# Designing a nanobody against nucleoside 2-deoxyribosyltransferase

The target is nucleoside 2-deoxyribosyltransferase from Pseudomonadota.

Target sequence: MKRLSRTKAYLASPLFNPQEREFNLKLSRRLEAYLDVFLPQRDGELLTELVSKGRSVTVCQELIYAKDTAAIEGCDFLIAVLDGRTVDEGVAFELGYARALGKICLGFKSDDRVMVSTGDNPLLVSACHYRASSVDVLIDQVRCLLDQETIIPKDTGEGIDTDALTP

Starting nanobody, numbered sequentially along the chain: EVQLVESGGGLVQPGGSLRLSCAASGFTFSSYQMSWVRQAPGKGLEWVSYIMGFSSATNYADSVKGRFTISRDNSKNTLYLQMNSLRAEDTASYYCARQNMRRMTFDVWGQGTLVTVSS

In silico complex, binder last:
């Protein structure tokens, strides 16, 4: 089967400080070697810009919601940055929405910060089909997923769910 | 035809070492994360370790960390498991498994190679 367009990804990541925004740009550049990436801080609407044009905060929030959810609906992969002691609430929403839509969800967490000793929130952990602790592993997962799309499945009438066995 | 064929199992004393091999054919080996999975007699499947296809990144079950080393040679289409400091509880059939990330399954398995750790 021949691919007609680049595989699309939505990058769900916190963007509240310059360090987060710079990381997101760098990650998007790495991913864009393989994927058509929607990066909310670049490709979405910014609340402060919309409000400065004289629109109400409520209307601006609705516009951001509509654009971001449409991008999630149109993506093939949701890539969620889960770094921090707590996961950003917007990222948690976007991950949950993508998972409900049947998107392949990739979680990225490079740090060990957690709020509780039992680890990260189990809903967020389980919503991710795959998790990576480094950008190199995340890129490897993306490359494997893309290569496997073009491989015709052979006599694989049975498979064992990877979630049942792997960490 | 997609195939995985394990070898290198056998009888070994506690504290000993074995190296398992898995020969892969019929698919682009480097495009797949590969795992070792084991099954002790009368028990369920236990995941042991994985290795990524393009990077050298690996991960291990806590029960084998520091004793087992997974590796691969993509030019030879071969996966390896170096097992050191073997214990009686490592006695199992060891399977090489290919991960299909699109289906989220282990979709191709070898026939297994038996490792018996006994004094």
């Amino acid at each position: 089967m021949k691919r007609l367009s680049r595989t699309k990804a939505y990058l769900a990541s916190p963007l509240f400080n310059p360090q987060e925004r710079e990381f997101n740009l760098k990650l998007s550049r790495r991913l864009e070697a393989y994927l058509d990436v929607f990066l909310p801080q670049r490709d979405g609407e910014l609340l402060t810009e919309l409000v400065s044009k004289g629109r109400s905060v409520t209307v601006c929030q609705e516009l951001i919601y509509a654009k971001d959810t449409a991008a999630i609906e149109g993506c093939d992969f949701l890539i969620a940055v889960l770094d921090g002691r707590t996961v950003d609430e917007g990222v948690a929403f976007e991950l949950g929405y993508a998972r409900a839509l049947g998107k392949i969800c990739l979680g990225f967490k490079s740090d060990d910060r957690v709020m509780v000793s039992t680890g990260d929130n189990p809903l967020l952990v389980s919503a991710c089909h795959y998790r990576a602790s480094s950008v190199d592993v995340l890129i490897d997962q993306v490359r494997c997923l893309l290569d496997q799309e073009t491989i015709i499945p052979k006599d694989t009438g049975e498979g064992i769910d990877t979630d049942a066995l792997t960490p | 035809e997609v195939q995985l064929v394990e070898s290198g199992g056998g009888l070994v004393q506690p504290g000993g070492s074995l190296r398992l091999s898995c020969a892969a054919s019929g698919f682009t080996f480097s495009s797949y994360q590969m795992s070792w999975v084991r099954q002790a007699p009368g028990k369920g499947l236990e995941w042991v370790s994985y290795i990524m296809g393009f990077s050298s990144a690996t991960n291990y079950a806590d029960s084998v960390k520091g004793r087992f080393t997974i590796s691969r040679d993509n030019s030879k289409n071969t996966l390896y498991l170096q097992m050191n400091s073997l214990r009686a509880e490592d006695t199992a059939s060891y399977y090489c498994a290919r991960q299909n990330m699109r289906r989220m399954t282990f979709d191709v398995w070898g026939q297994g190679t038996l490792v018996t750790v006994s004094s």

Every structure and binding outcome here is a prediction, with no affinity measurement behind it.

## The CDR1 and CDR3 loops

What does Tyr32Leu do in the binder's CDR1? The candidate ranks worse than the starting design, our first reference. Leucine still touches target Gln148 and Ile151, but among several shifts elsewhere, binder Ser31 loses its backbone hydrogen bond to Gln148. A flat ring may support this loop better than a branched side chain.

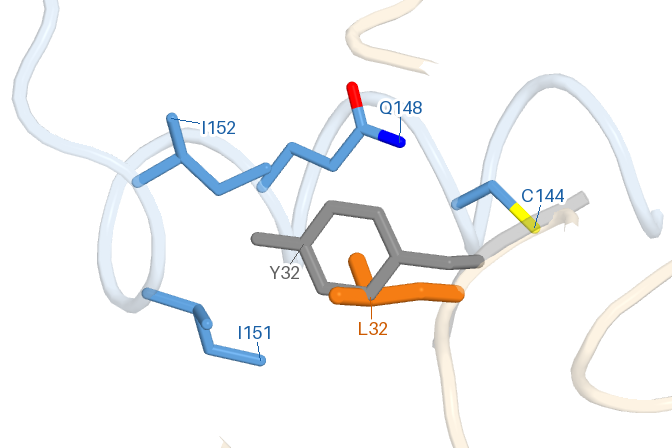
Tyr32Leu beside target Gln148 and Ile151, with the old side chain gray, the new one orange and target residues blue. These views use one predicted model apiece and draw its polar contacts as dashes; the text follows the consensus of the predictions, so the two can differ.

How does Arg102Asn fare in CDR3? Predicted affinity is far lower. Arginine lies against target Phe77, Leu145 and Gln148, hydrogen-bonds to the Leu145 backbone and forms a salt bridge with Glu149. The candidate cannot be placed reliably, plausibly because asparagine has neither the reach nor the charge.

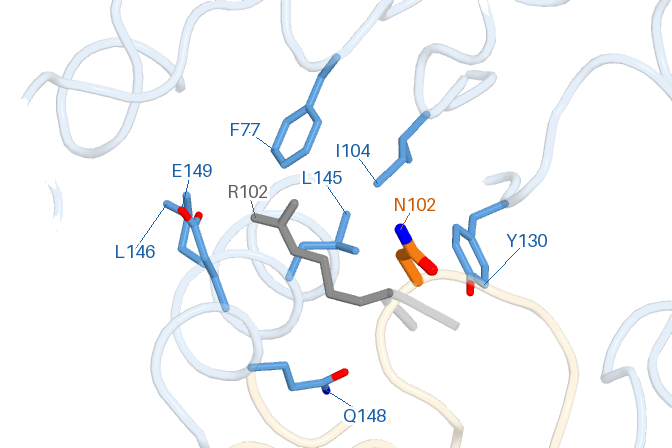
Arg102Asn overlaid on the reference pose, near target Phe77, Leu145 and Glu149.

And Thr105Gly, further along CDR3? It scores far below the reference. Threonine rests against target Gly159 and Ile160, whereas the glycine version finds no convincing fit. Removing the side chain probably sacrifices that packing and loosens the loop.

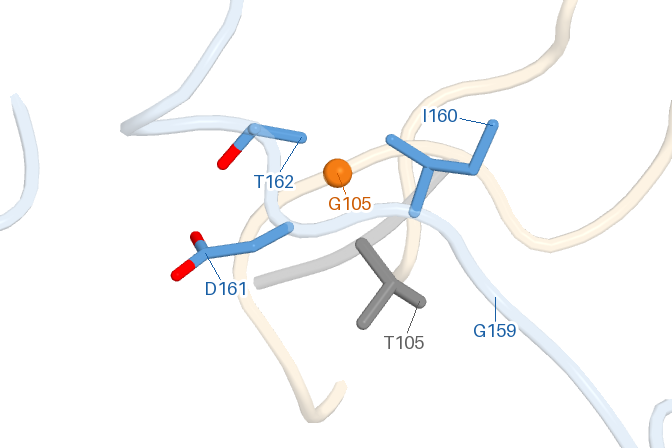
Thr105Gly on the reference pose, beside target Gly159 and Ile160.

What happens with Tyr32Phe in CDR1? This candidate is predicted to bind better and becomes the reference. Phenylalanine meets target Gln148 and Ile151 just as tyrosine does, so the contacts do not explain the gain. Perhaps the ring is useful while the hydroxyl is costly to bury.

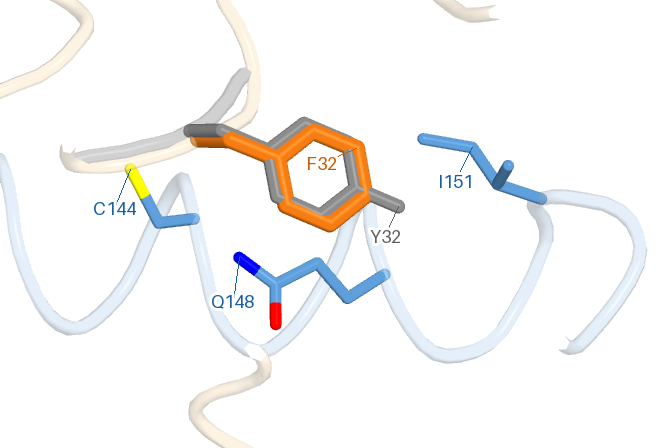
Tyr32Phe beside target Cys144, Gln148 and Ile151.

What about a charge there, with Phe32Lys? Predicted affinity decreases sharply. The ring's packing against target Gln148 and Ile151 gives way to an uncertain binding mode, suggesting that a flexible, charged chain suits this spot poorly.

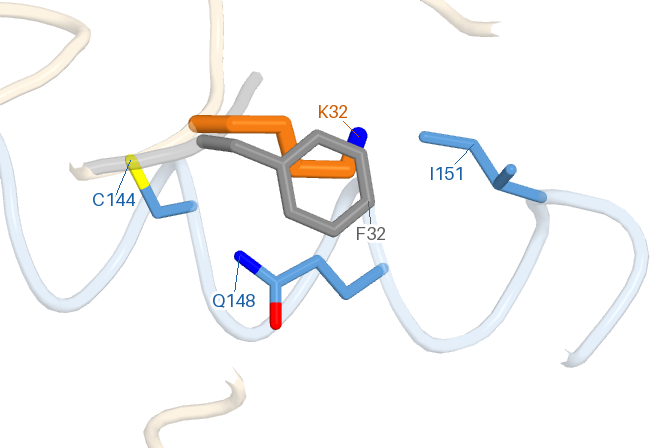
Phe32Lys on the reference pose, near target Gln148 and Ile151.

How does CDR3 respond to Arg98Asp + Met104Lys? The pair ranks far worse. In the reference, binder Arg98 only grazes target Lys154, while Met104 sits against target His129 and Tyr130 and hydrogen-bonds through its backbone to Thr162. No dependable complex emerges, and either change could be responsible.

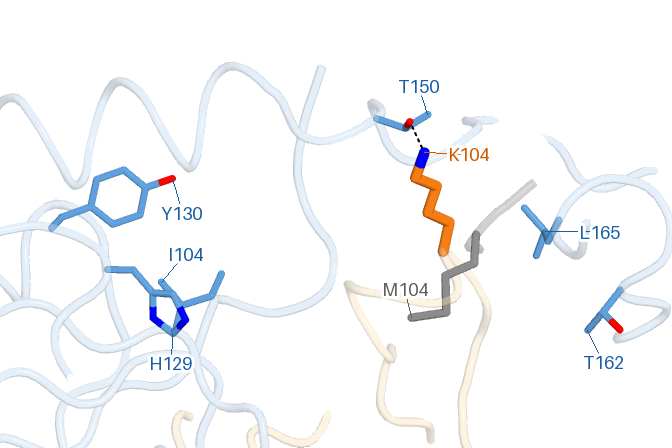
Met104Lys near target His129, Tyr130 and Thr162.

Where does Phe32Arg + Thr105Asn, spanning both loops, land? It scores far below the reference. The original residues cover target Gln148 and Ile151, and Gly159 and Ile160, respectively; their replacements cannot be positioned with confidence. Arginine may share lysine's difficulty at position 32, though its effect is not isolated.

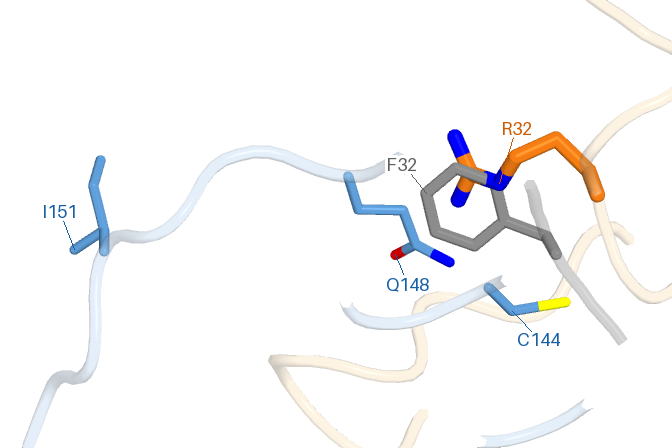
Phe32Arg beside target Cys144, Gln148 and Ile151.

## CDR2 and its neighboring loops

What does Gly53Lys do in CDR2? The candidate is predicted to bind much worse. Glycine just brushes Asp140 and Cys144 on a target helix, and with lysine the docking becomes uncertain. There may be too little room, or the loop may need glycine's backbone freedom.

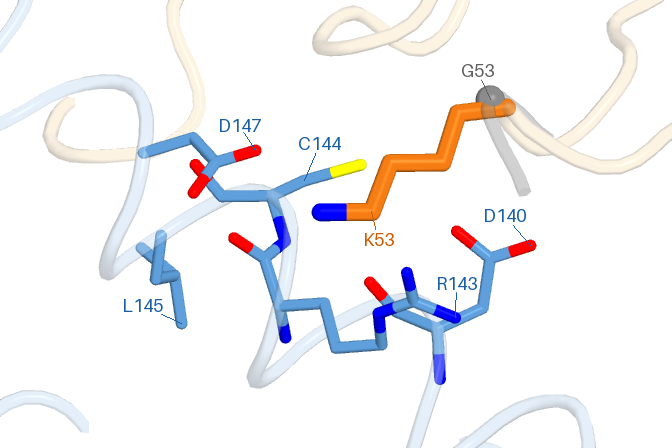
Gly53Lys on the reference pose, facing target Asp140 and Cys144.

And Met52Trp, one position earlier? Predicted affinity is lower. Methionine touches target Asp140 and Gln141, but tryptophan keeps only Gln141. Binder Ser55 loses its hydrogen bonds to Asp140 as Ser56 gains one, and binder Phe54 leaves target Cys144. The bulky ring seems to displace the loop.

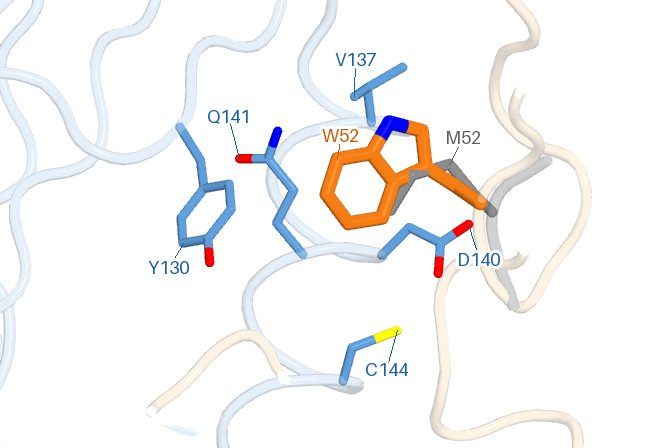
Met52Trp near target Val137, Asp140 and Gln141.

What comes of Phe32Glu + Phe106Gln, in CDR1 and CDR3? Predicted affinity decreases steeply. Binder Phe32 normally meets target Gln148 and Ile151, while Phe106 lies against target Thr162, Leu165 and Thr166. The candidate has no trustworthy placement. Trading two rings for polar groups likely weakens packing, but the two effects cannot be separated.

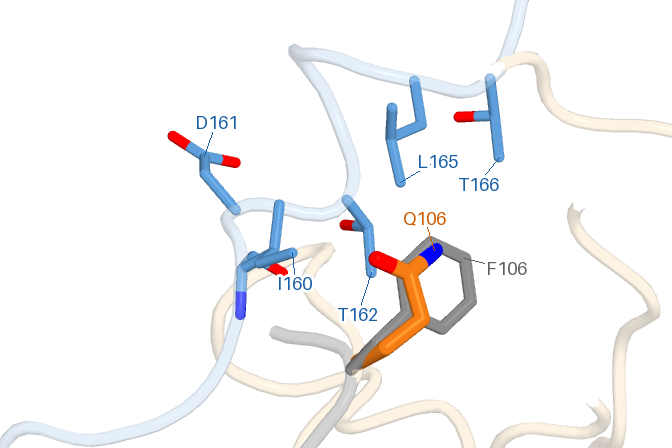
Phe106Gln on the reference pose, near target Thr162, Leu165 and Thr166.

How does Met104Arg fare alone in CDR3? It ranks worse than the reference. Arginine keeps methionine's contacts and adds a salt bridge to target Asp163, but it also approaches the target's positive Arg99, and binder Arg102 loses touch with target Phe77. Repulsion and lost packing may outweigh the new bridge.

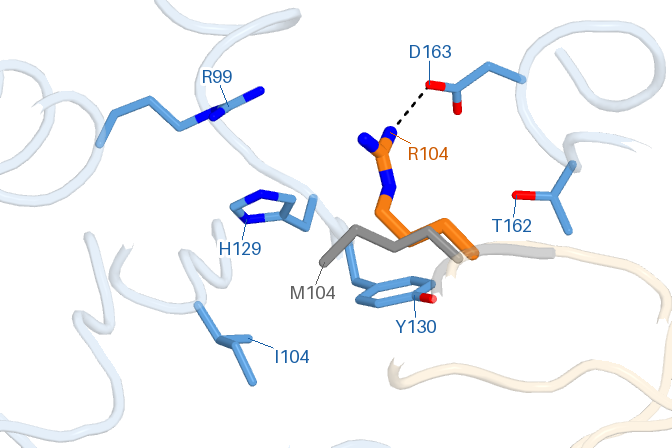
Met104Arg among target Arg99, His129, Tyr130 and Asp163.

## Along the target's helix and tail

What follows from Ser31Arg in CDR1? The candidate scores far below the reference. Serine hydrogen-bonds to target Asp147 and, through its backbone, to Gln148. Arginine exchanges these bonds for a salt bridge with Asp147 and contact with Ile151. A compact fit appears to matter more here than complementary charge.

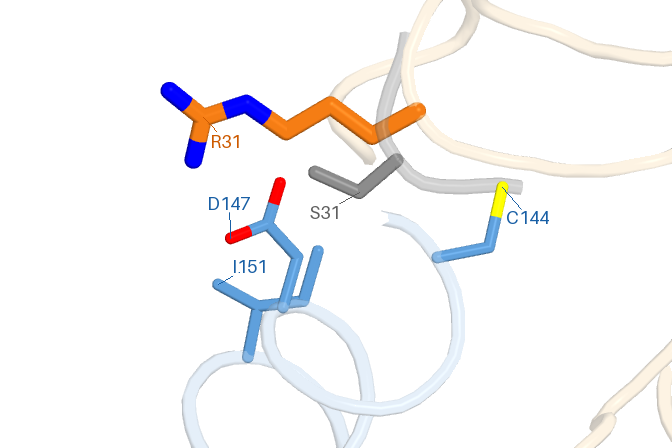
Ser31Arg beside target Asp147 and Ile151.

What about Phe54Thr + Phe106Tyr, in CDR2 and CDR3? Predicted affinity increases, making this the new reference. Binder Thr54 gives up packing against target Arg143 and Cys144 but adds a hydrogen bond to Asp140. Nearby, binder Ser55 loses its bonds to Asp140, while the backbone of binder Ser30 gains one to Arg143. Binder Tyr106 keeps the backbone bond to target Ile160 and the packing against Thr162 and Leu165, losing Thr166. Neither change can take the credit alone.

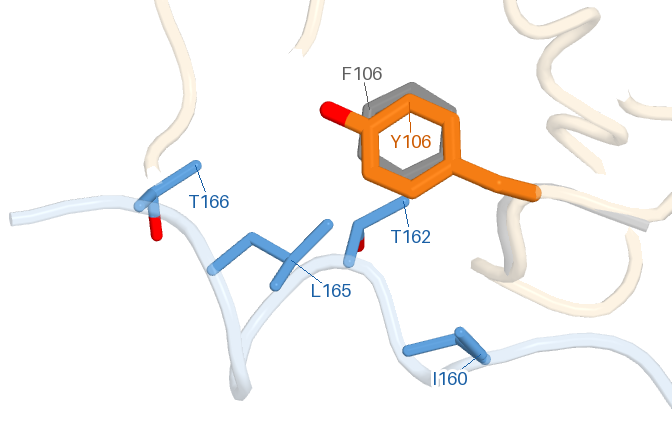
Phe106Tyr among target Ile160, Thr162, Leu165 and Thr166.

How does Ser30Phe play out in CDR1? It ranks about the same, so the reference stays. Phenylalanine retains the backbone bond to target Arg143 and also leans against that residue, while binder Trp47 loses contact with target Pro167. These differences may simply cancel.

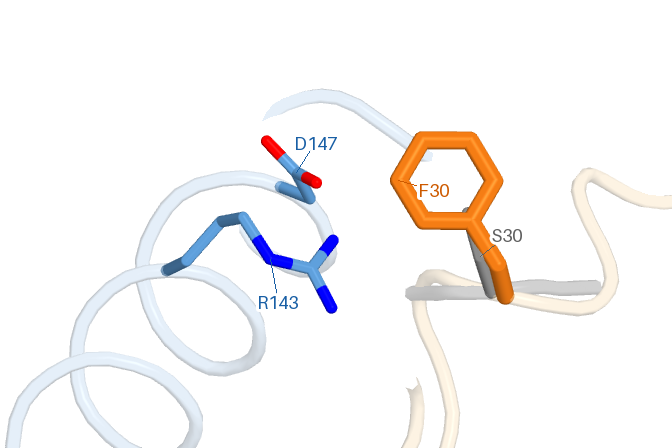
Ser30Phe near target Arg143 and Asp147.

And Ser31Asn, next door? Predicted affinity is much lower. Asparagine preserves serine's bonds to target Asp147 and Gln148 and adds one to Arg143, so the contacts leave the drop unexplained. Taken with the arginine result, it suggests that this position prefers a small side chain.

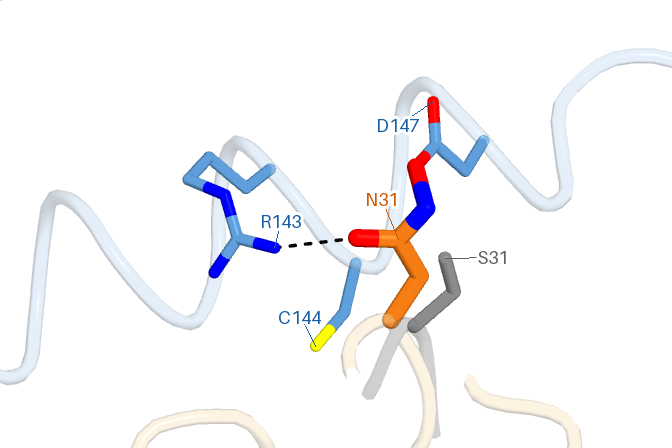
Ser31Asn beside target Arg143, Cys144 and Asp147.

## What this target wants

The best design carries Tyr32Phe + Phe54Thr + Phe106Tyr. It is predicted to bind better than the start, with moderate confidence in its modelled interface.

Final sequence: EVQLVESGGGLVQPGGSLRLSCAASGFTFSSFQMSWVRQAPGKGLEWVSYIMGTSSATNYADSVKGRFTISRDNSKNTLYLQMNSLRAEDTASYYCARQNMRRMTYDVWGQGTLVTVSS

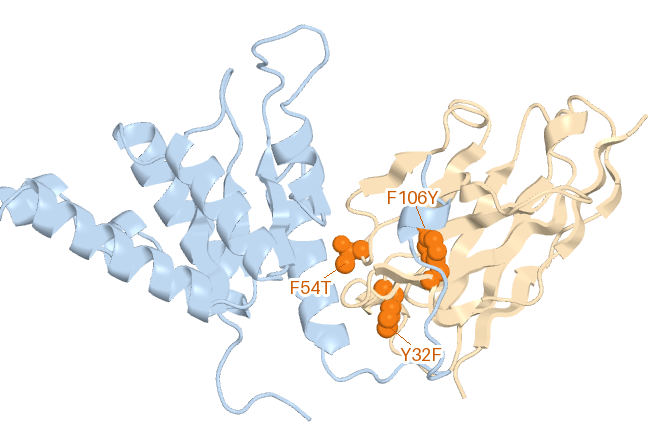
The final complex, with the target pale blue, the binder pale orange and the changed side chains as orange spheres.

Along the target helix that includes Asp140 and Gln148, the predictions favor a small serine at binder position 31, phenylalanine at 32, methionine over tryptophan at 52 and glycine over lysine at 53. Threonine at 54 offers Asp140 a hydrogen bond, though its support comes only in combination with Tyr106.

In CDR3, they favor the long, positive Arg102, although its salt bridge is absent from the final model, and the uncharged Met104 against target His129 and Tyr130. Binder Thr105 and an aromatic residue at 106 hold the target's tail, where framework residues Val37, Leu45, Trp47 and Trp109 gather around target Leu165.

The predictions argue against charge at 32 or 104, extra bulk at 31, 52 or 53, and shortening 102 or 105. An added salt bridge or hydrogen bond is not enough to raise predicted affinity, and preserving the existing fit appears to count for more.